# Fitting a minibinder to a DUF1653 protein

One phenylalanine, on a strand of the target, meets two helices and a loop of the 84-residue minibinder studied here. The target is a DUF1653 domain-containing protein from the unclassified Parcubacteria group.

Target sequence: MDPARVRPGVYRHYKGSDYLVFGSALDANTGEEMLFYRSYLGGGGCIWVRPRKEFFEEIEKEGYKGPRFRPVRQF

Starting binder: GSLSLSEKIHLAFLRIATKLANGKKPTKKEVRELERLMNLDEDGGISASFDSKTKTLRIIKRDANGDPVLTTDIDVPVKEDDDQ

Predicted starting complex, target first:
């Protein structure tokens, strides 16, 4: 699988909140590609990480079926 | 000043990351400046190494071949996301 670069930008979580994705990281212990991001306009919090595969994974939860995150505006 | 665009992006990110590591909030101006800089760069994003044992990132700048050319000593704390 071609690990196409994830473009930094604003992505929307399926629960409706927007996140600024900064880029990607390799897990030094497993080699897994991770994305790192934070709440886009929210006040607080931390930098989040999640495997790239999970970030774009198709999910089905509570009446929603679609990608966990979808692009809103890419840089 | 002769900072490259890539150096400006990394410094803008580190400013934000350092604030977060100290329990502080970045300003909207700081976030928009990083966004503006990333929008100017064809490669755009920041590359890092993640340590799943310590839950930290270490920032890595890479060249066009994907080889690291800059690694910071600063470990940026992160949290694993679980959709909460």
């Amino acid at each position: 699988m071609d690990p196409a670069r994830v473009r930094p930008g604003v992505y929307r979580h399926y629960k409706g909140s927007d996140y600024l994705v900064f880029g990607s990281a390799l897990d030094a212990n497993t080699g897994e590609e991770m994305l790192f991001y934070r709440s886009y306009l929210g006040g607080g919090g931390c930098i989040w990480v999640r495997p790239r595969k999970e970030f774009f994974e198709e999910i089905e939860k509570e009446g929603y079926k679609g990608p966990r995150f979808r692009p809103v505006r890419q840089f | 000043g002769s900072l490259s665009l890539s150096e400006k992006i990394h410094l803008a990110f580190l400013r934000i990351a350092t604030k977060l590591a100290n329990g502080k909030k970045p300003t909207k101006k700081e976030v928009r400046e990083l966004e503006r800089l990333m929008n100017l760069d064809e490669d755009g994003g920041i590359s890092a190494s993640f340590d799943s044992k310590t839950k930290t990132l270490r920032i890595i700048k890479r060249d066009a071949n994907g080889d690291p050319v800059l690694t910071t000593d600063i470990d940026v704390p992160v949290k694993e996301d679980d959709d909460q």

None of these binders has been made or assayed; structures and outcomes alike are computed. Each mutant is built from, and compared with, the current lead, meaning the best design so far.

## The paired strand and the tail

Is the S49I/K79G mutant likely to gain or lose affinity? It is predicted to gain, and becomes the current lead. Position 49, on the binder's first strand, only grazes the target with either residue. In the tail, G79 gives up lysine's packing against target C46 and W48 but keeps the backbone hydrogen bonds, while binder V76 settles against target C46 and I47. Glycine may let the tail seat better, though neither mutation is tested alone.

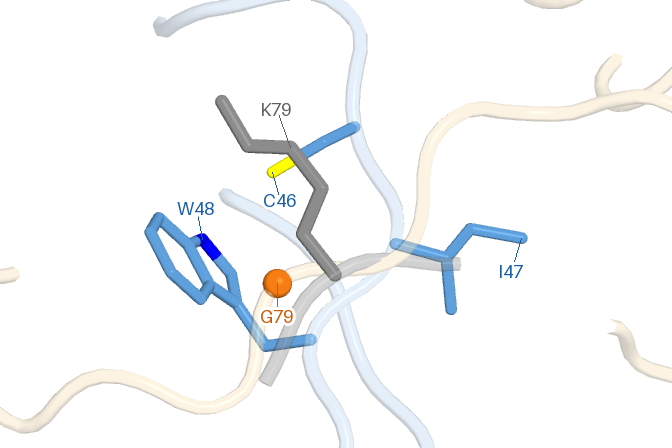
K79G, with the old side chain gray, the new residue orange, and target C46, I47 and W48 blue. Each close-up shows one of several predicted models, with close polar atoms joined by dashes; the text follows the consensus of the predictions, so the two can differ.

Would you expect A48E with G79P to help the binder engage? No, it should hinder engagement badly, and no reliable complex emerges. Glutamate probably crowds alanine's spot against target A25 and F36, while proline cannot donate a backbone hydrogen bond as glycine can.

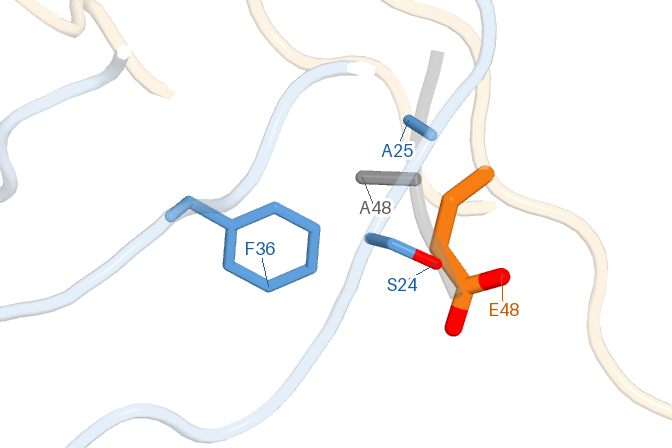
A48E beside target S24, A25 and F36.

Is binding lower or higher after K25E and I46P? Lower, by prediction. In the binder's loops, E25 gains a salt bridge to target R73, but P46 loses isoleucine's backbone bonds to target F22 and S24 and its contact with F36. The binder shifts, and the losses apparently outweigh the bridge.

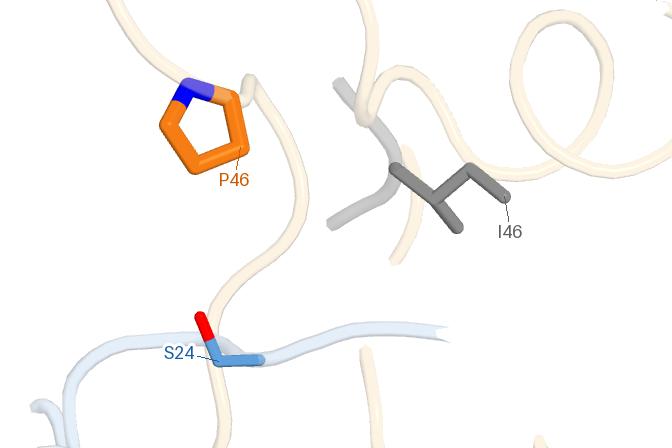
I46P near target S24, with the old binder overlaid on the new pose.

Do F50E and P77L undermine what the current lead does well? Yes, severely: the prediction finds no convincing pose. Binder F50 normally lies against target D27, M34 and V49, where glutamate would face a like charge and greasy neighbors. Replacing the tail's P77, which rests on target C46, may add to the damage.

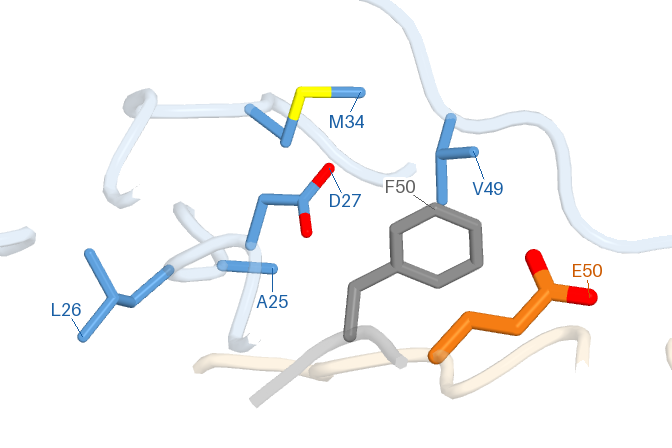
F50E laid onto the earlier pose, near target D27, M34 and V49.

With F50I and E80L, does the binder become less sticky? Yes, it is predicted to be far less sticky. I50 keeps the backbone pairing but trades phenylalanine's packing partners for target A25. L80 loses glutamate's contact with target V49, and the pose moves. Hydrophobicity alone may not suffice at position 50, though either mutation could be responsible.

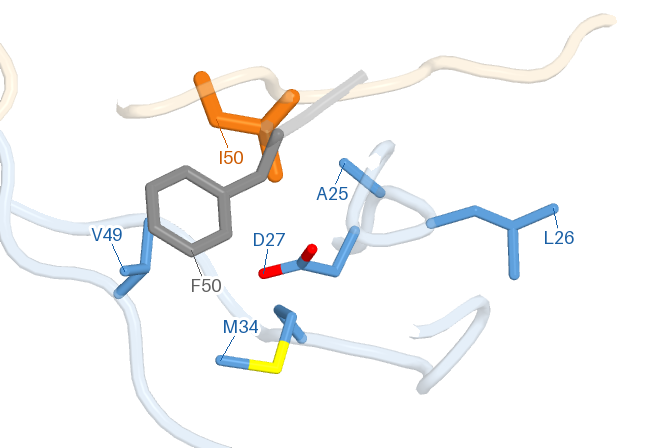
F50I among target A25, D27, M34 and V49.

Is affinity likely to rise or fall with S47T and D82P? It is expected to fall. Binder loop position 47 only brushes target S24 either way. P82 exchanges a salt bridge with target R50 for packing against Y19, Y37 and W48. Binder D81 takes over the bridge, but G79 loses a backbone bond, suggesting a less well-seated tail.

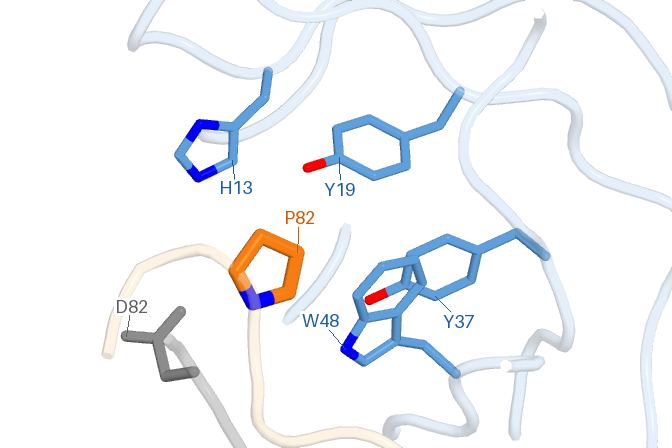
D82P near target Y19, Y37 and W48, with the old binder overlaid on the new pose.

## The helices and the contacting loops

Should E35A help the binder engage? No, it is predicted to hinder engagement greatly. On the second helix, E35 hydrogen-bonds to target Y40 and forms a salt bridge with R73. Alanine can do neither and retains only the contact with target F75.

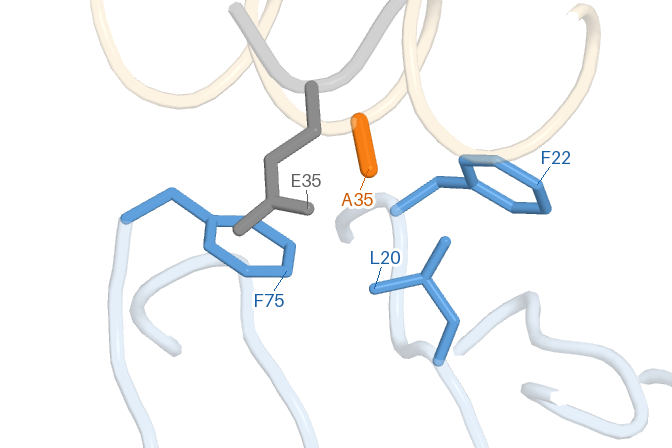
E35A near target L20, F22 and F75, with the old binder overlaid on the new pose.

Does F13Y leave binding lower or higher? Predicted binding is much lower. From the first helix, F13 nestles among target F22, F36 and I47, whereas tyrosine merely skims the surface in a shifted pose. Its added hydroxyl probably suits this oily patch poorly.

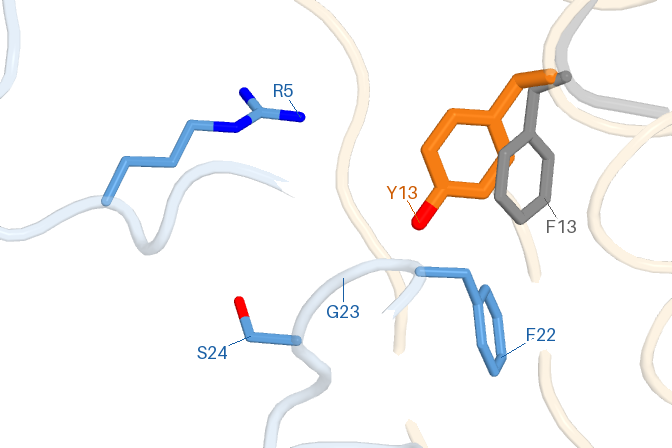
F13Y near target F22, G23 and S24, with the old binder overlaid on the new pose.

Does I46T with I49W undermine the current lead? Yes, heavily, leaving no dependable modelled complex. Threonine offers target F36 less hydrophobic surface than isoleucine, and tryptophan adds bulk where the binder's strand only grazed target L26 and A28. Their effects cannot be separated.

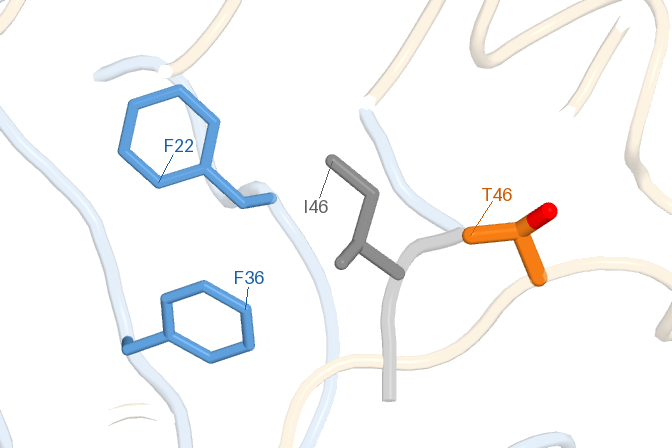
I46T laid onto the earlier pose, beside target F22 and F36.

Does D82P alone make the binder less sticky? Yes, far less in the prediction, which yields no trustworthy pose. Proline removes the charge that paired with target R50 and restricts the tail's backbone. The contacts do not explain why the loss is milder alongside S47T.

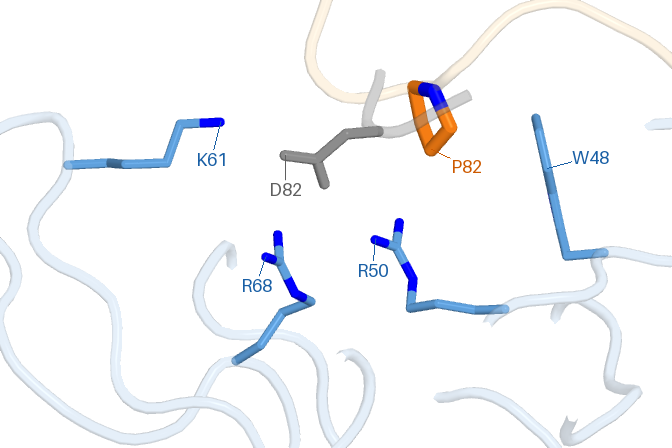
D82P laid onto the earlier pose, near target W48, R50, K61 and R68.

Is the E35L mutant likely to gain or lose affinity? It is expected to lose a great deal. Leucine holds none of glutamate's contacts with target Y40, R73 and F75, and the binder shifts. Together with E35A, this suggests that the position needs its carboxylate.

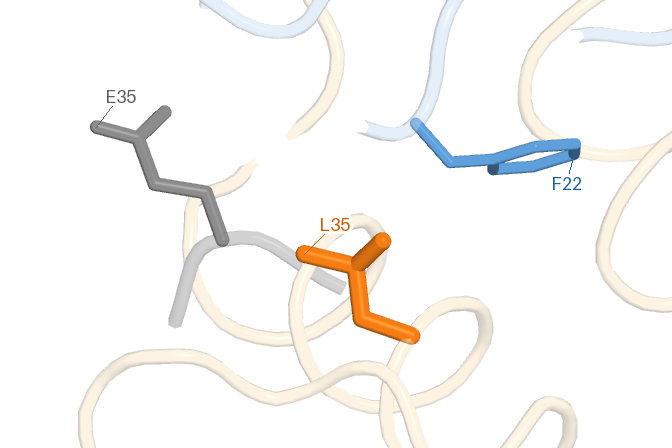
E35L near target F22, with the old binder overlaid on the new pose.

Would you expect R32F to help engagement? Yes, it is predicted to help, and this mutant becomes the current lead. On the second helix, arginine hardly reaches target L41, whereas phenylalanine packs against it, a plausible hydrophobic gain. Contacts also rearrange elsewhere: binder L20 and K25 meet target G44, while binder I46 and A48 release backbone bonds in the target's F22 to S24 stretch.

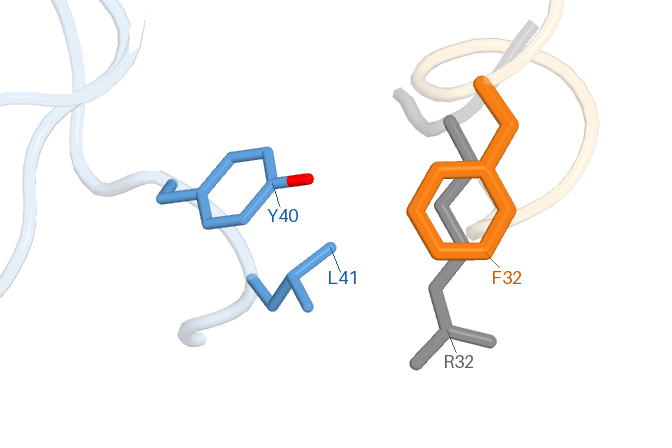
R32F beside target Y40 and L41.

## Around the first strand and along the tail

Is binding lower or higher after G44Y and P77K? Computed binding is lower. Binder loop position 44 makes no lasting target contact either way, and K77 preserves proline's packing against target C46 and W48. Some contacts farther along the tail disappear, but the cause is unclear.

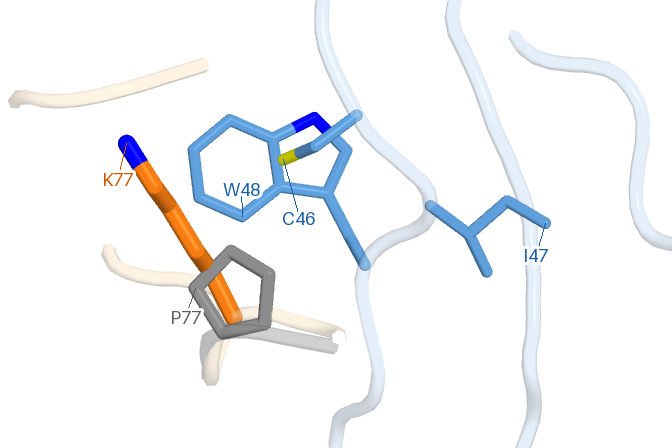
P77K beside target C46, I47 and W48.

Does I46P on its own undermine the current lead? Yes, modelled binding weakens. Proline still touches target F22 and F36, as isoleucine does, but binder L20 leaves target G44 and binder D81 leaves target H13. A stiffer loop may disturb the fit at a distance.

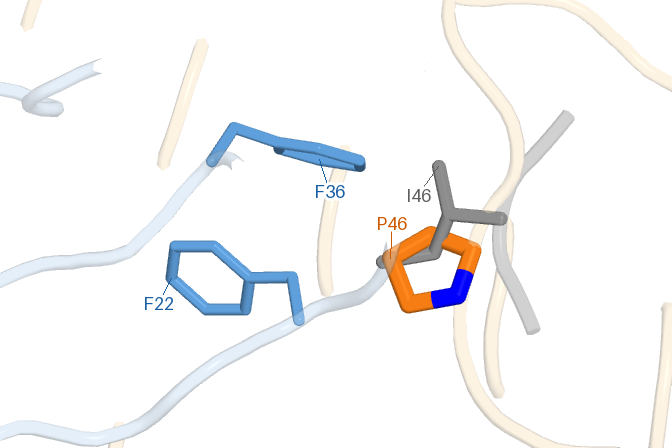
I46P beside target F22 and F36.

With P77K alone, does the binder become less sticky? No, it is predicted to be about equally sticky, and the current lead stays. Lysine keeps the packing against target C46 and W48 and adds a backbone bond to I47, while a few other contacts lapse. This points to G44Y as the liability in the earlier pair.

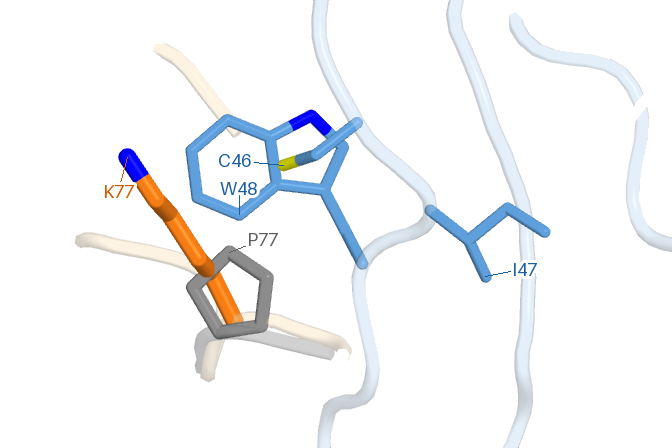
P77K with target C46, I47 and W48.

Is A48G likely to raise or reduce affinity? A large reduction is predicted. Backbone bonds form with target F22, S24 and L26, yet the binder's strand loses the methyl group that rests on target F36. That lost packing, perhaps with glycine's flexibility, seems to cost more than the bonds return.

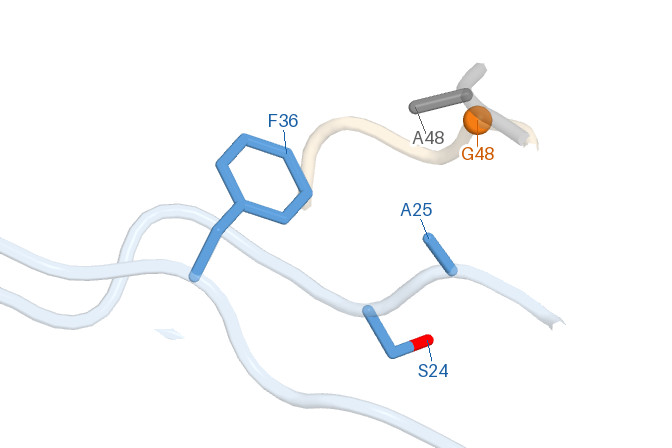
A48G beside target S24, A25 and F36.

Should P77K with E80S help the binder engage? No, predicted engagement is essentially unchanged, and neither mutation is kept. K77 again preserves proline's packing. S80 makes a backbone hydrogen bond to target R50, which glutamate only brushed, but binder G79 loses its own, apparently an even trade.

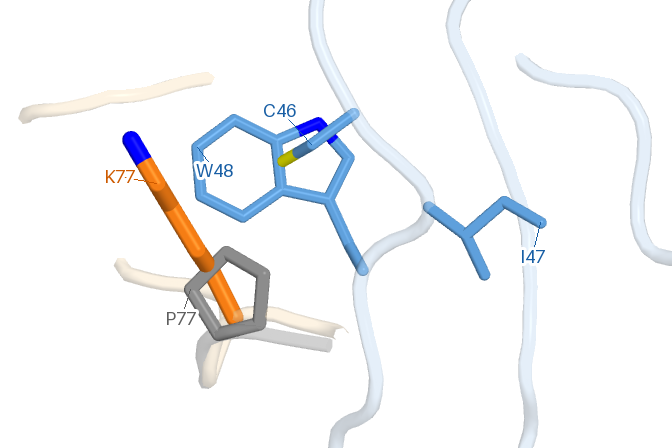
P77K near target C46, I47 and W48.

Is binding lower or higher after D81H? Much lower, by prediction. In the current lead's tail, D81 forms salt bridges with target R50, K61 and R68 and hydrogen-bonds to H13. Histidine lacks the negative charge suited to that cluster and sits instead against target Y37 and W48 in a shifted pose.

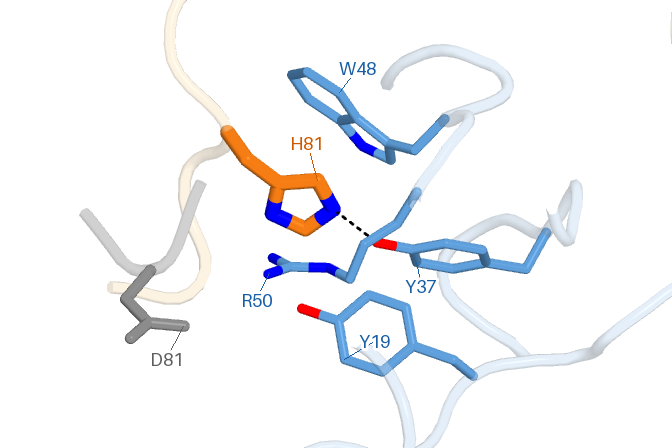
D81H near target Y37, W48 and R50, with the old binder overlaid on the new pose.

Do V31I and A48V undermine what the current lead does well? Yes, predicted binding drops sharply. On the second helix, I31 loses valine's contact with target Y40. V48 touches target A25 and F36, but binder I46 comes away from target F22 and F36. Either enlargement could spoil a close fit.

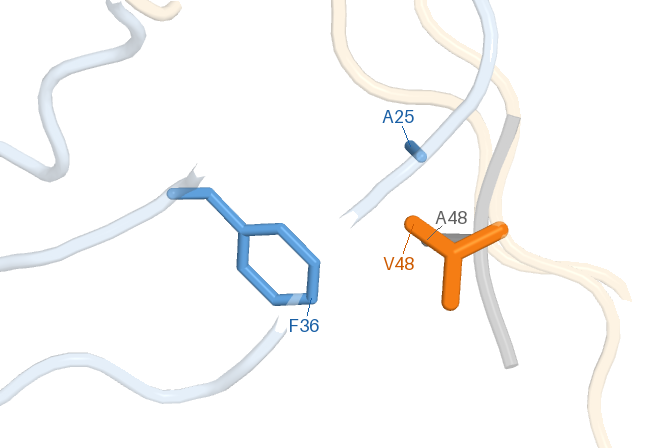
A48V beside target A25 and F36.

## The whole interface

The best design carries S49I, K79G and R32F. It is predicted to bind far better than the starting binder, with a confidently modelled interface.

Final binder: GSLSLSEKIHLAFLRIATKLANGKKPTKKEVFELERLMNLDEDGGISAIFDSKTKTLRIIKRDANGDPVLTTDIDVPVGEDDDQ

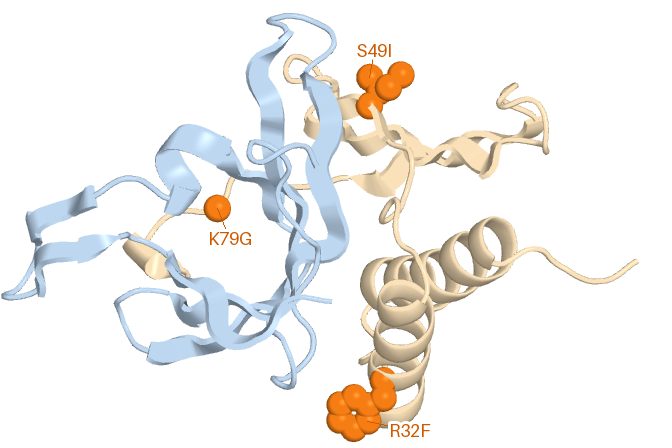
The final complex, with the target pale blue, the binder pale orange, and side chains that differ from the start as orange spheres.

The predictions favor a closely fitted hydrophobic center, with binder F13, I46 and A48 covering the patch formed by target F22, F36 and I47. Beside it, binder F50 pairs with the target's backbone and lays its ring against target M34 and V49, although it is never mutated alone. The second helix does best with F32 against target L41 and an acidic E35 meeting target Y40 and R73.

For the tail, they favor backbone pairing around target V49, as G79 provides, and acidic residues at binder positions 81 and 82 facing the target's basic side chains. Binder position 77 accepts proline or lysine.

They disfavor a hydroxyl on binder F13, proline at 46 or 82, and loss of the charge at 35 or 81. Shrinking binder A48 is costly, and enlarging it may be too.